# Designing a minibinder against a Strongyloides UPF0506 protein

A loop tryptophan, met by two helices of the starting binder, marks this site on the UPF0506 domain-containing protein from Strongyloides. Around it lie cysteines, a second tryptophan and several lysines and arginines.

The target sequence is: MITLFLLASITIVNSKRYCGSQLKNFVAKTCGFAGEPTPCLKNNAENDLDELCCKNSCTINDVKRECCWTKSCLDRCYPGKKYNSGQVW

The starting minibinder, of 80 residues, is: NNLSEEEKEELGRFVLSVFEKVERGELSPEEGVKAILKSEAAKHIEDVANAAAVYIDDKKEMKRFFKFIDKVEEEYKKLQ

Here is the predicted structure of the unmutated complex.
Amino acid sequence: MITLFLLASITIVNSKRYCGSQLKNFVAKTCGFAGEPTPCLKNNAENDLDELCCKNSCTINDVKRECCWTKSCLDRCYPGKKYNSGQVW
Amino acid sequence: NNLSEEEKEELGRFVLSVFEKVERGELSPEEGVKAILKSEAAKHIEDVANAAAVYIDDKKEMKRFFKFIDKVEEEYKKLQ
């Protein structure tokens, strides 16, 4: 019976609604790196995250799925910077 | 050619398993890159790697993972 109480405690998940600047800050903290003021995201990620996180509630993993960390993506987000994704992290 | 979310997850788990074998020394980095290049993940590597990265919590591991992915992308471009 003690295990049922502990399972209930574990099911308290950090799913929250994030809108506007709160969403932007959450995304920047989750997907960002030093050196750039805006994070690199997948195409249409801002609209998709507004739907997922503001209209609904979302988790950090939902935001992580919209981050784009490959060299190809960094070249698109930051033309001419020539980041390697390993150097960004 | 868009992958479904399920396909991204499946290929992401495969790429992670290869990377973990490289990290454990069970594969050389070159063997790991070749394994991914022979798979369906290579031509979708941006989406697949980003799906896989969701499950990496350690920043130093993330850095090593994306160094490995950069090498896969580099080698894939040579085949085009």

That loop tryptophan is the target's W69, and the binder approaches it with helices 3 and 4. All structures and binding effects described here come from computation, and none has been measured. Each round makes one or two swaps in the current lead, meaning the best design so far.

## Round 1: E9D

The binder's E9, in helix 1, grazes the target's R65. What does shortening it to aspartate do?

Computed binding stays about level, and the swap is not kept. D9 has no lasting target contact, and the binder's V54 loses a backbone hydrogen bond to the target's K64. Neither contact appears essential.

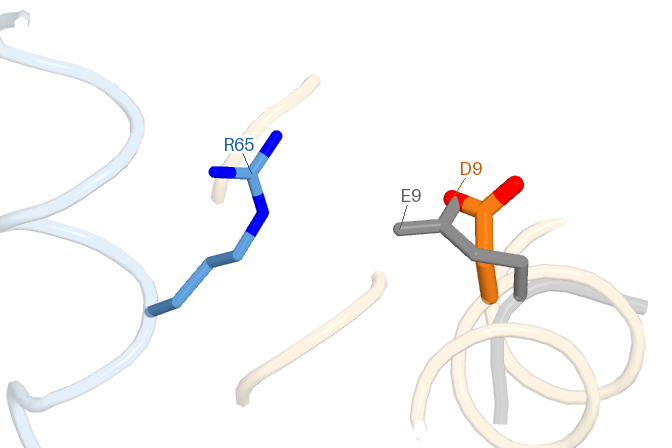
E9D is shown near the target's R65, with the old side chain gray, the new one orange and target residues blue. Here and below, any dashes link polar atoms that lie close in one sampled model; some don't hold up in repeat predictions, and the text doesn't count them.

## Round 2: V54K

V54, in binder helix 3, rests against the target's N61, K64 and R65, with a backbone hydrogen bond to K64. How does lysine fare here?

The predicted effect is negative. The complex cannot be modelled reliably, but a long, positive side chain plausibly suits this positive patch poorly.

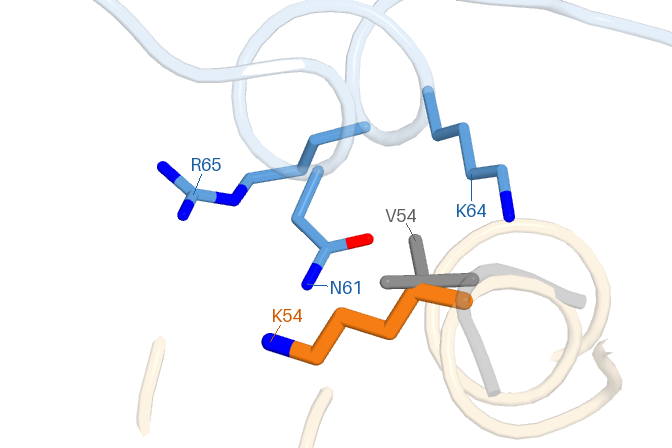
V54K is shown with the target's N61, K64 and R65.

## Round 3: N50L and M62W

The binder's N50, in helix 3, touches the target's C68 and hydrogen-bonds to the W69 backbone. M62, in binder helix 4, lies against the target's W69 and W89. What follows from leucine at 50 and tryptophan at 62?

Computed binding goes down, and the binder's placement is uncertain. Leucine's side chain cannot hydrogen-bond and tryptophan may be too bulky, so either swap could be responsible.

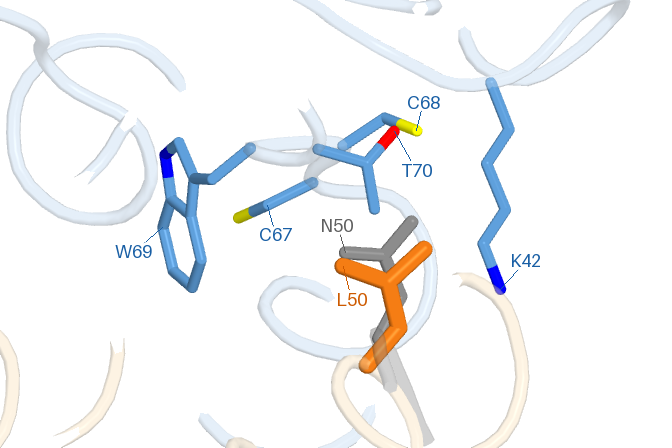
N50L is shown with the target's K42, C67, C68, W69 and T70.

## Round 4: A53G

In binder helix 3, A53 sets its methyl group against the target's W69. Does removing that group matter?

Predicted binding hardly moves, so alanine stays. G53 gives up W69 and only brushes the target's K64, suggesting that the methyl contact contributes little.

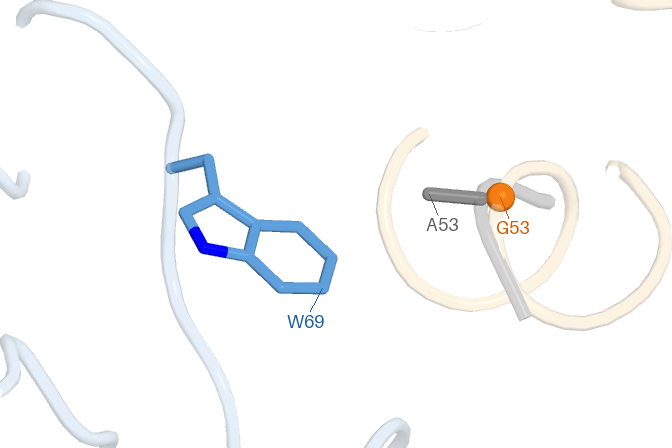
A53G is shown beside the target's W69.

## Round 5: N50F

The binder's N50 meets the target's C68 and the backbone of W69. What happens with phenylalanine in its place?

Computed binding drops steeply. No trustworthy structure emerges, though a large ring probably fits badly where a small amide lay against the target's backbone.

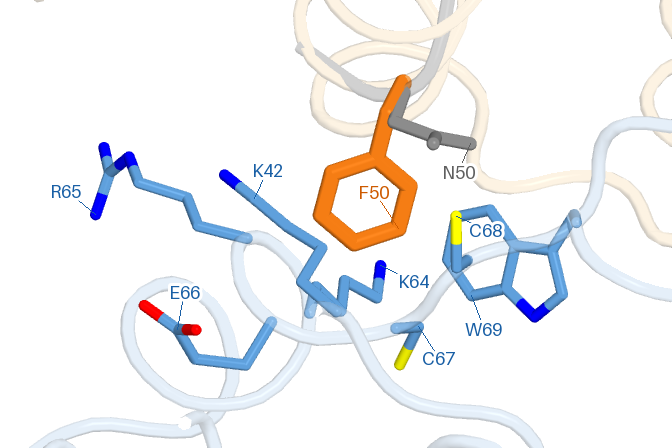
N50F is laid onto the earlier design's pose, among target residues including K64, C67, C68 and W69.

## Round 6: E46P

E46, in binder helix 3, touches the target's C68, T70 and C73 and forms a salt bridge with its R76. What does proline do here?

The predicted effect is roughly neutral, and the current lead stands. P46 retains only the T70 contact. In helix 4, the binder's K63 and D70 gain hydrogen bonds to the target's backbone at W89 and G86, while D70 loses those to S85. This rearrangement may offset the missing salt bridge.

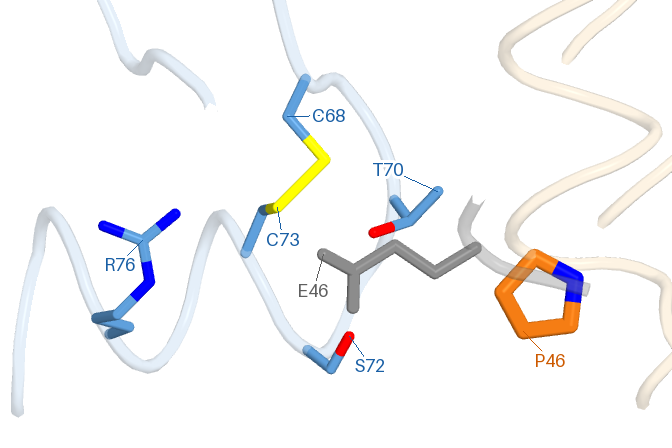
E46P is shown with the target's C68, T70, S72, C73 and R76.

## Round 7: N50D

Aspartate matches the shape of the binder's N50 but lacks the amide that bonds to the target's W69 backbone. How does this exchange turn out?

There is no real change in computed binding, and the swap is set aside. D50 forms a salt bridge with the target's K42, while the binder's E46 loses its bridge to the target's R76. Gains and losses seem to cancel.

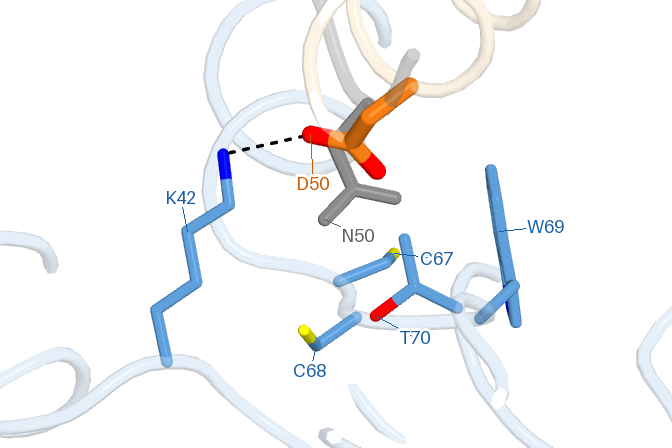
N50D is shown with the target's K42, C67, C68, W69 and T70.

## Round 8: E46Y

The binder's E46 lies along the target's C68, T70 and C73 and pairs with its R76. Which way does tyrosine move the prediction?

Computed binding goes down, with no dependable arrangement to inspect. Since proline also removes the charge and is tolerated, the ring's bulk is the likelier problem.

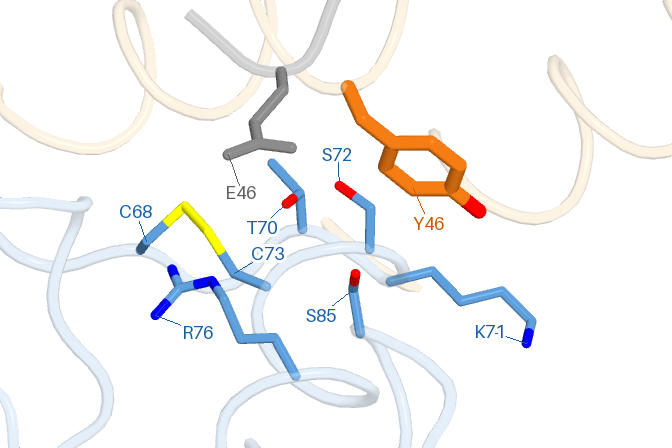
E46Y is shown among target residues including C68, T70, C73 and R76.

## Round 9: V54Q

The binder's V54 nestles against the target's N61, K64 and R65. What comes of glutamine, which is polar but uncharged?

The predicted effect is strongly negative, and the docking is uncertain. Charge alone therefore cannot explain this position. Both glutamine and lysine probably lack the compact, nonpolar shape that suits it.

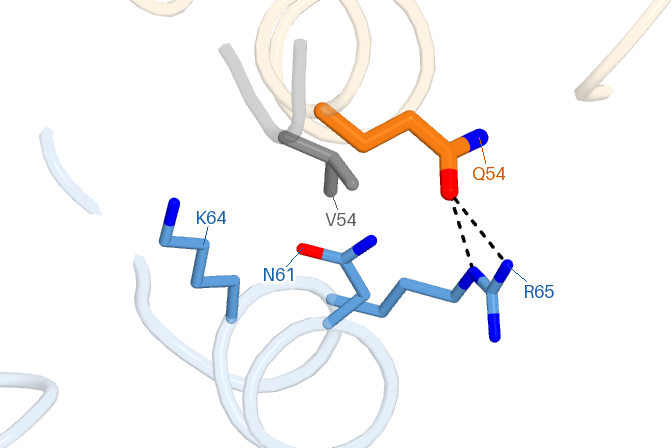
V54Q is shown with the target's N61, K64 and R65.

## Round 10: E6K and A51Y

Neither E6, in binder helix 1, nor A51, in helix 3, touches the target consistently. What happens when they become lysine and tyrosine?

Computed binding goes up by a wide margin, and this design becomes the current lead. K6 makes no steady contact, but Y51 lies against the target's R65. The binder's N50 now also touches R65 and bonds to the target's K64 backbone, while V54 gives up its R65 contact and backbone hydrogen bond. The backbone of binder D47 bonds to the target's K42.

Aromatic rings pair well with arginine, making Y51 an appealing explanation, but neither swap is tested alone.

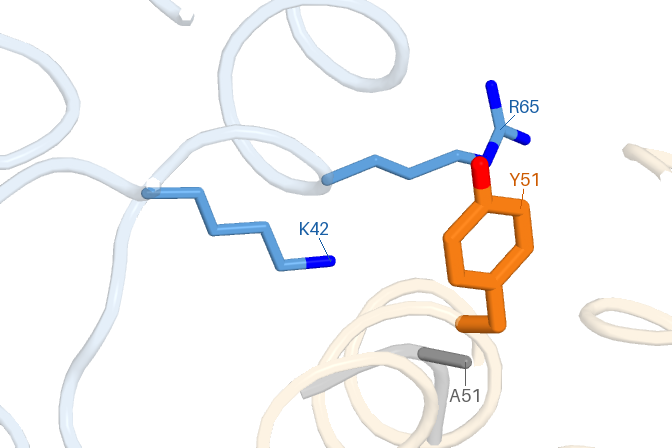
A51Y is shown with the target's K42 and R65.

## Round 11: H44V

H44 sits in a binder loop just before helix 3, without a persistent target contact. Does valine make a difference?

The predicted effect is positive, so V44 joins K6 and Y51 in the current lead. Valine makes no steady contact either. The binder's E73 gains a hydrogen bond to the target's T70, and binder K67 leaves the target's G86. The benefit may be indirect, as these contacts do not clearly explain it.

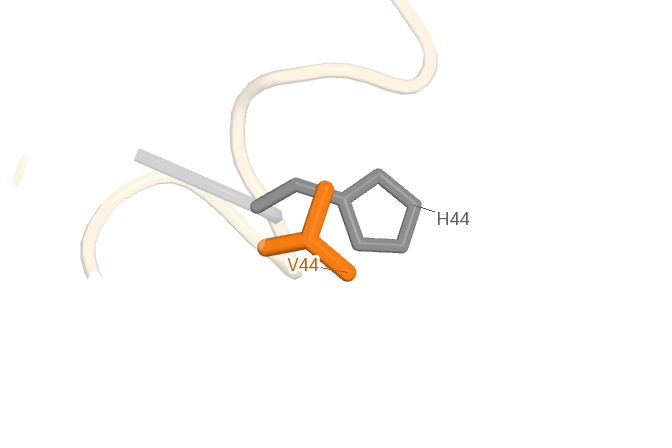
H44V is shown with no target residue near enough to draw.

## Round 12: V54N and E73N

The binder's V54 now touches the target's N61 and K64, and its E73, in helix 4, hydrogen-bonds to the target's T70 and S72. What if both become asparagine?

Computed binding falls sharply, leaving no reliable model of the complex. A polar residue at 54 fits the earlier losses there, but a shorter reach at 73 could also contribute.

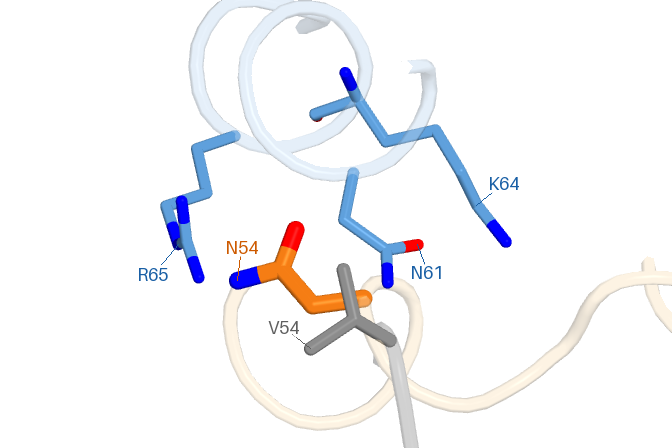
V54N is shown with the target's N61, K64 and R65.

## Round 13: E46D and D70P

The binder's E46 contacts the target's C68, S72, C73 and R76. D70, in binder helix 4, hydrogen-bonds to the target's K71 backbone and to S85. How do aspartate at 46 and proline at 70 fare?

Their predicted effect is heavily negative. The binder shifts, with D46 bonding to the target's T70, K71 and S72 but missing R76, and P70 holding no stable contact. Proline may also distort helix 4, although the two swaps cannot be separated.

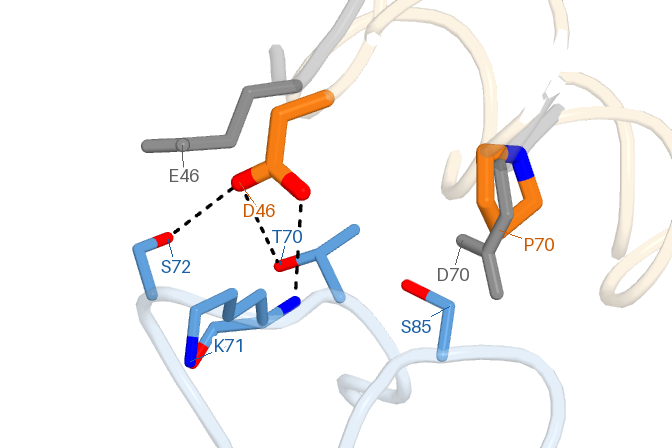
E46D and D70P are shown with the target's T70, K71, S72 and S85, the old binder laid onto the new pose.

## Round 14: P29L

P29, in binder helix 2, has no regular contact with the target. What does leucine change?

Computed binding goes down. L29 does not engage the target either, so contacts offer no explanation. Proline may help shape the binder's own fold.

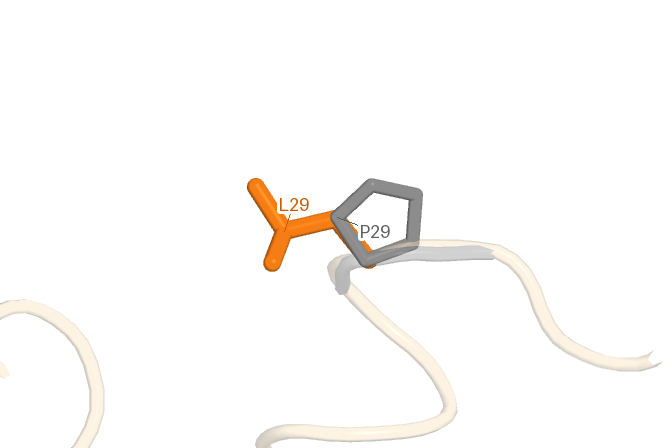
P29L is shown with no target residue within drawing range.

## Round 15: V18T

V18, in binder helix 1, also lacks a steady target contact. What is the effect of threonine, similar in shape but polar?

Predicted binding is essentially unchanged, and valine is retained. T18 likewise stays off the interface, and its similar shape may leave the fold undisturbed.

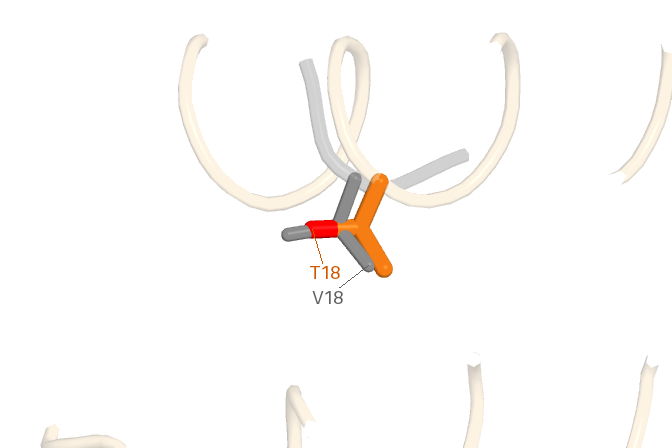
V18T is shown without target residues, as none is close enough.

## Round 16: N50R and D70S

The binder's N50 bonds to the target's backbone at K64 and C67 and touches R65 and W69. Binder D70 bonds to the target's K71 and S85. What do arginine at 50 and serine at 70 bring?

Computed binding suffers a large drop. R50 lies against the target's K42, C67 and C68 and bonds to the R65 backbone instead. S70 keeps a bond to S85 but none to the target's backbone. Losing the original backbone bonds at either position may be the cause.

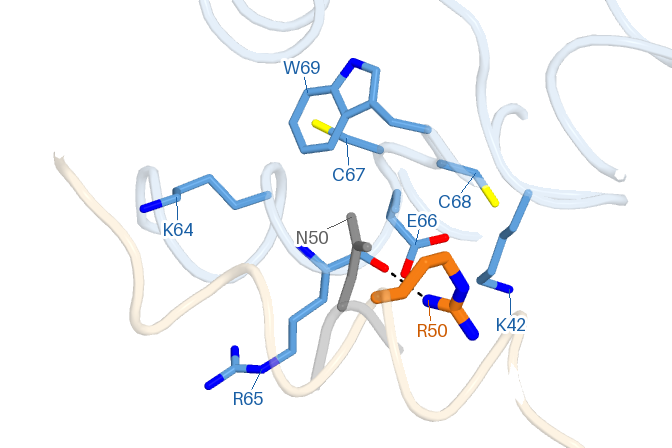
N50R is shown among target residues including K42, R65, C67 and C68.

## Round 17: K63E

K63, in binder helix 4, stretches along the target's G86 and W89. What does reversing its charge do?

The predicted effect is large and negative. E63 only skims the target's S85 and G86 and loses W89. Lysine's long hydrocarbon stem and positive tip probably suit a tryptophan ring better than a carboxylate does.

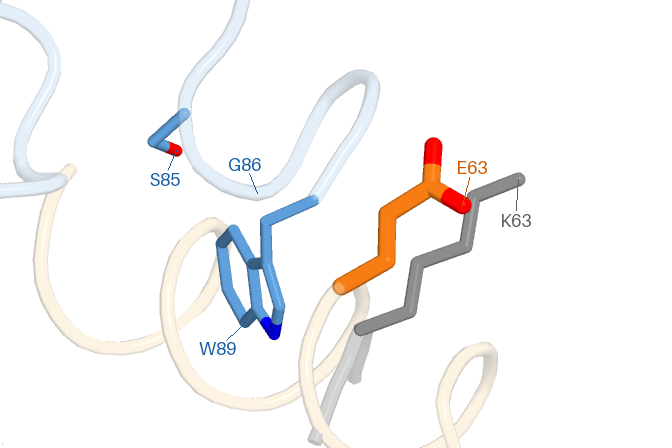
K63E is shown with the target's S85, G86 and W89.

## Round 18: V54Y and F66Y

The binder's V54 meets the target's N61 and K64, while F66, in binder helix 4, sits among the target's W69, S85 and W89. What if both become tyrosine?

Computed binding goes far down. Y54 hydrogen-bonds to N61 but loses K64, whereas Y66 keeps the same neighbours. The earlier swaps at 54 cast suspicion there, though the added hydroxyl at 66 could also be costly.

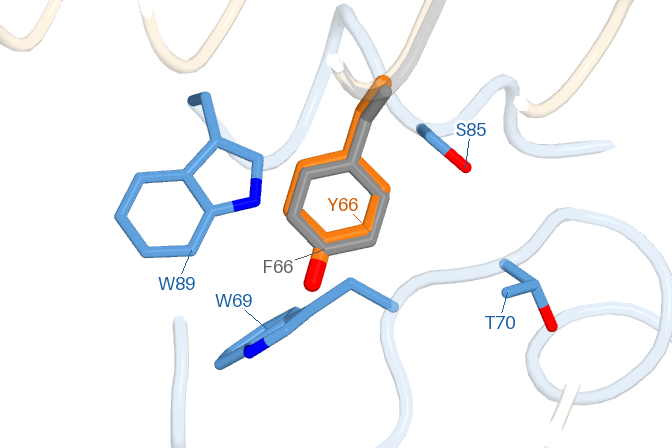
F66Y is shown with the target's W69, T70, S85 and W89.

## Round 19: A49I

A49, in binder helix 3, just reaches the target's T70. How does the larger isoleucine do?

A steep fall in computed binding follows, and the binder cannot be placed with confidence. There may be room here for little more than a methyl group.

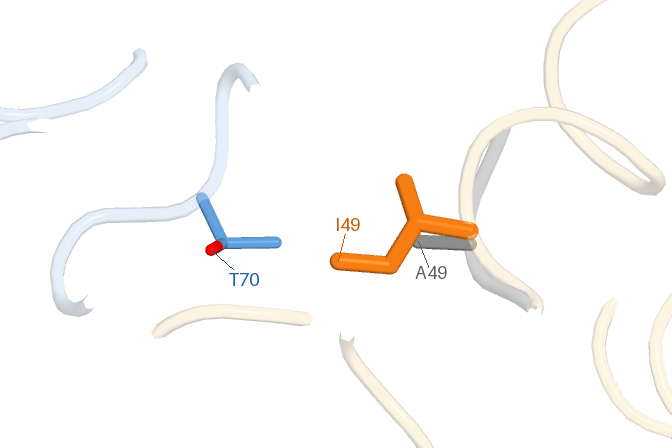
A49I is laid onto the earlier design's pose beside the target's T70.

## The final design

The best design is the one from round 11, carrying E6K, H44V and A51Y. Its computed binding is far above that of the start, and its interface is modelled with confidence.

Its sequence is: NNLSEKEKEELGRFVLSVFEKVERGELSPEEGVKAILKSEAAKVIEDVANYAAVYIDDKKEMKRFFKFIDKVEEEYKKLQ

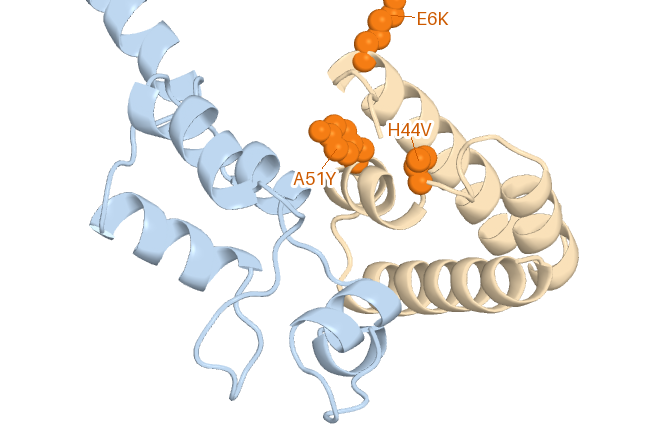
The final complex is shown with the target pale blue, the binder pale orange and the side chains that differ from the start as orange spheres.

## What this target wants from a binder

On binder helix 3, the predictions favor a small polar residue at 50, where asparagine bonds to the target's backbone, and a compact nonpolar one at 54, against the target's N61 and K64. Tyrosine at 51, against the target's R65, is favored together with lysine at 6, and valine at 44 helps without steady contact. The binder's E46 pairs with the target's R76, although proline is tolerated there in the starting design.

On helix 4, the favored design covers the target's W89 with M62, K63 and F66, and F66 also reaches W69. The binder's acidic D70 and E73 supply hydrogen bonds to the target's T70, K71, S72 and S85.

The predictions disfavor bulk at binder positions 46, 49 and 50, long or polar side chains at 54, glutamate at 63 and leucine at 29. Replacing D70 or E73 also looks risky, though that evidence comes only from paired swaps.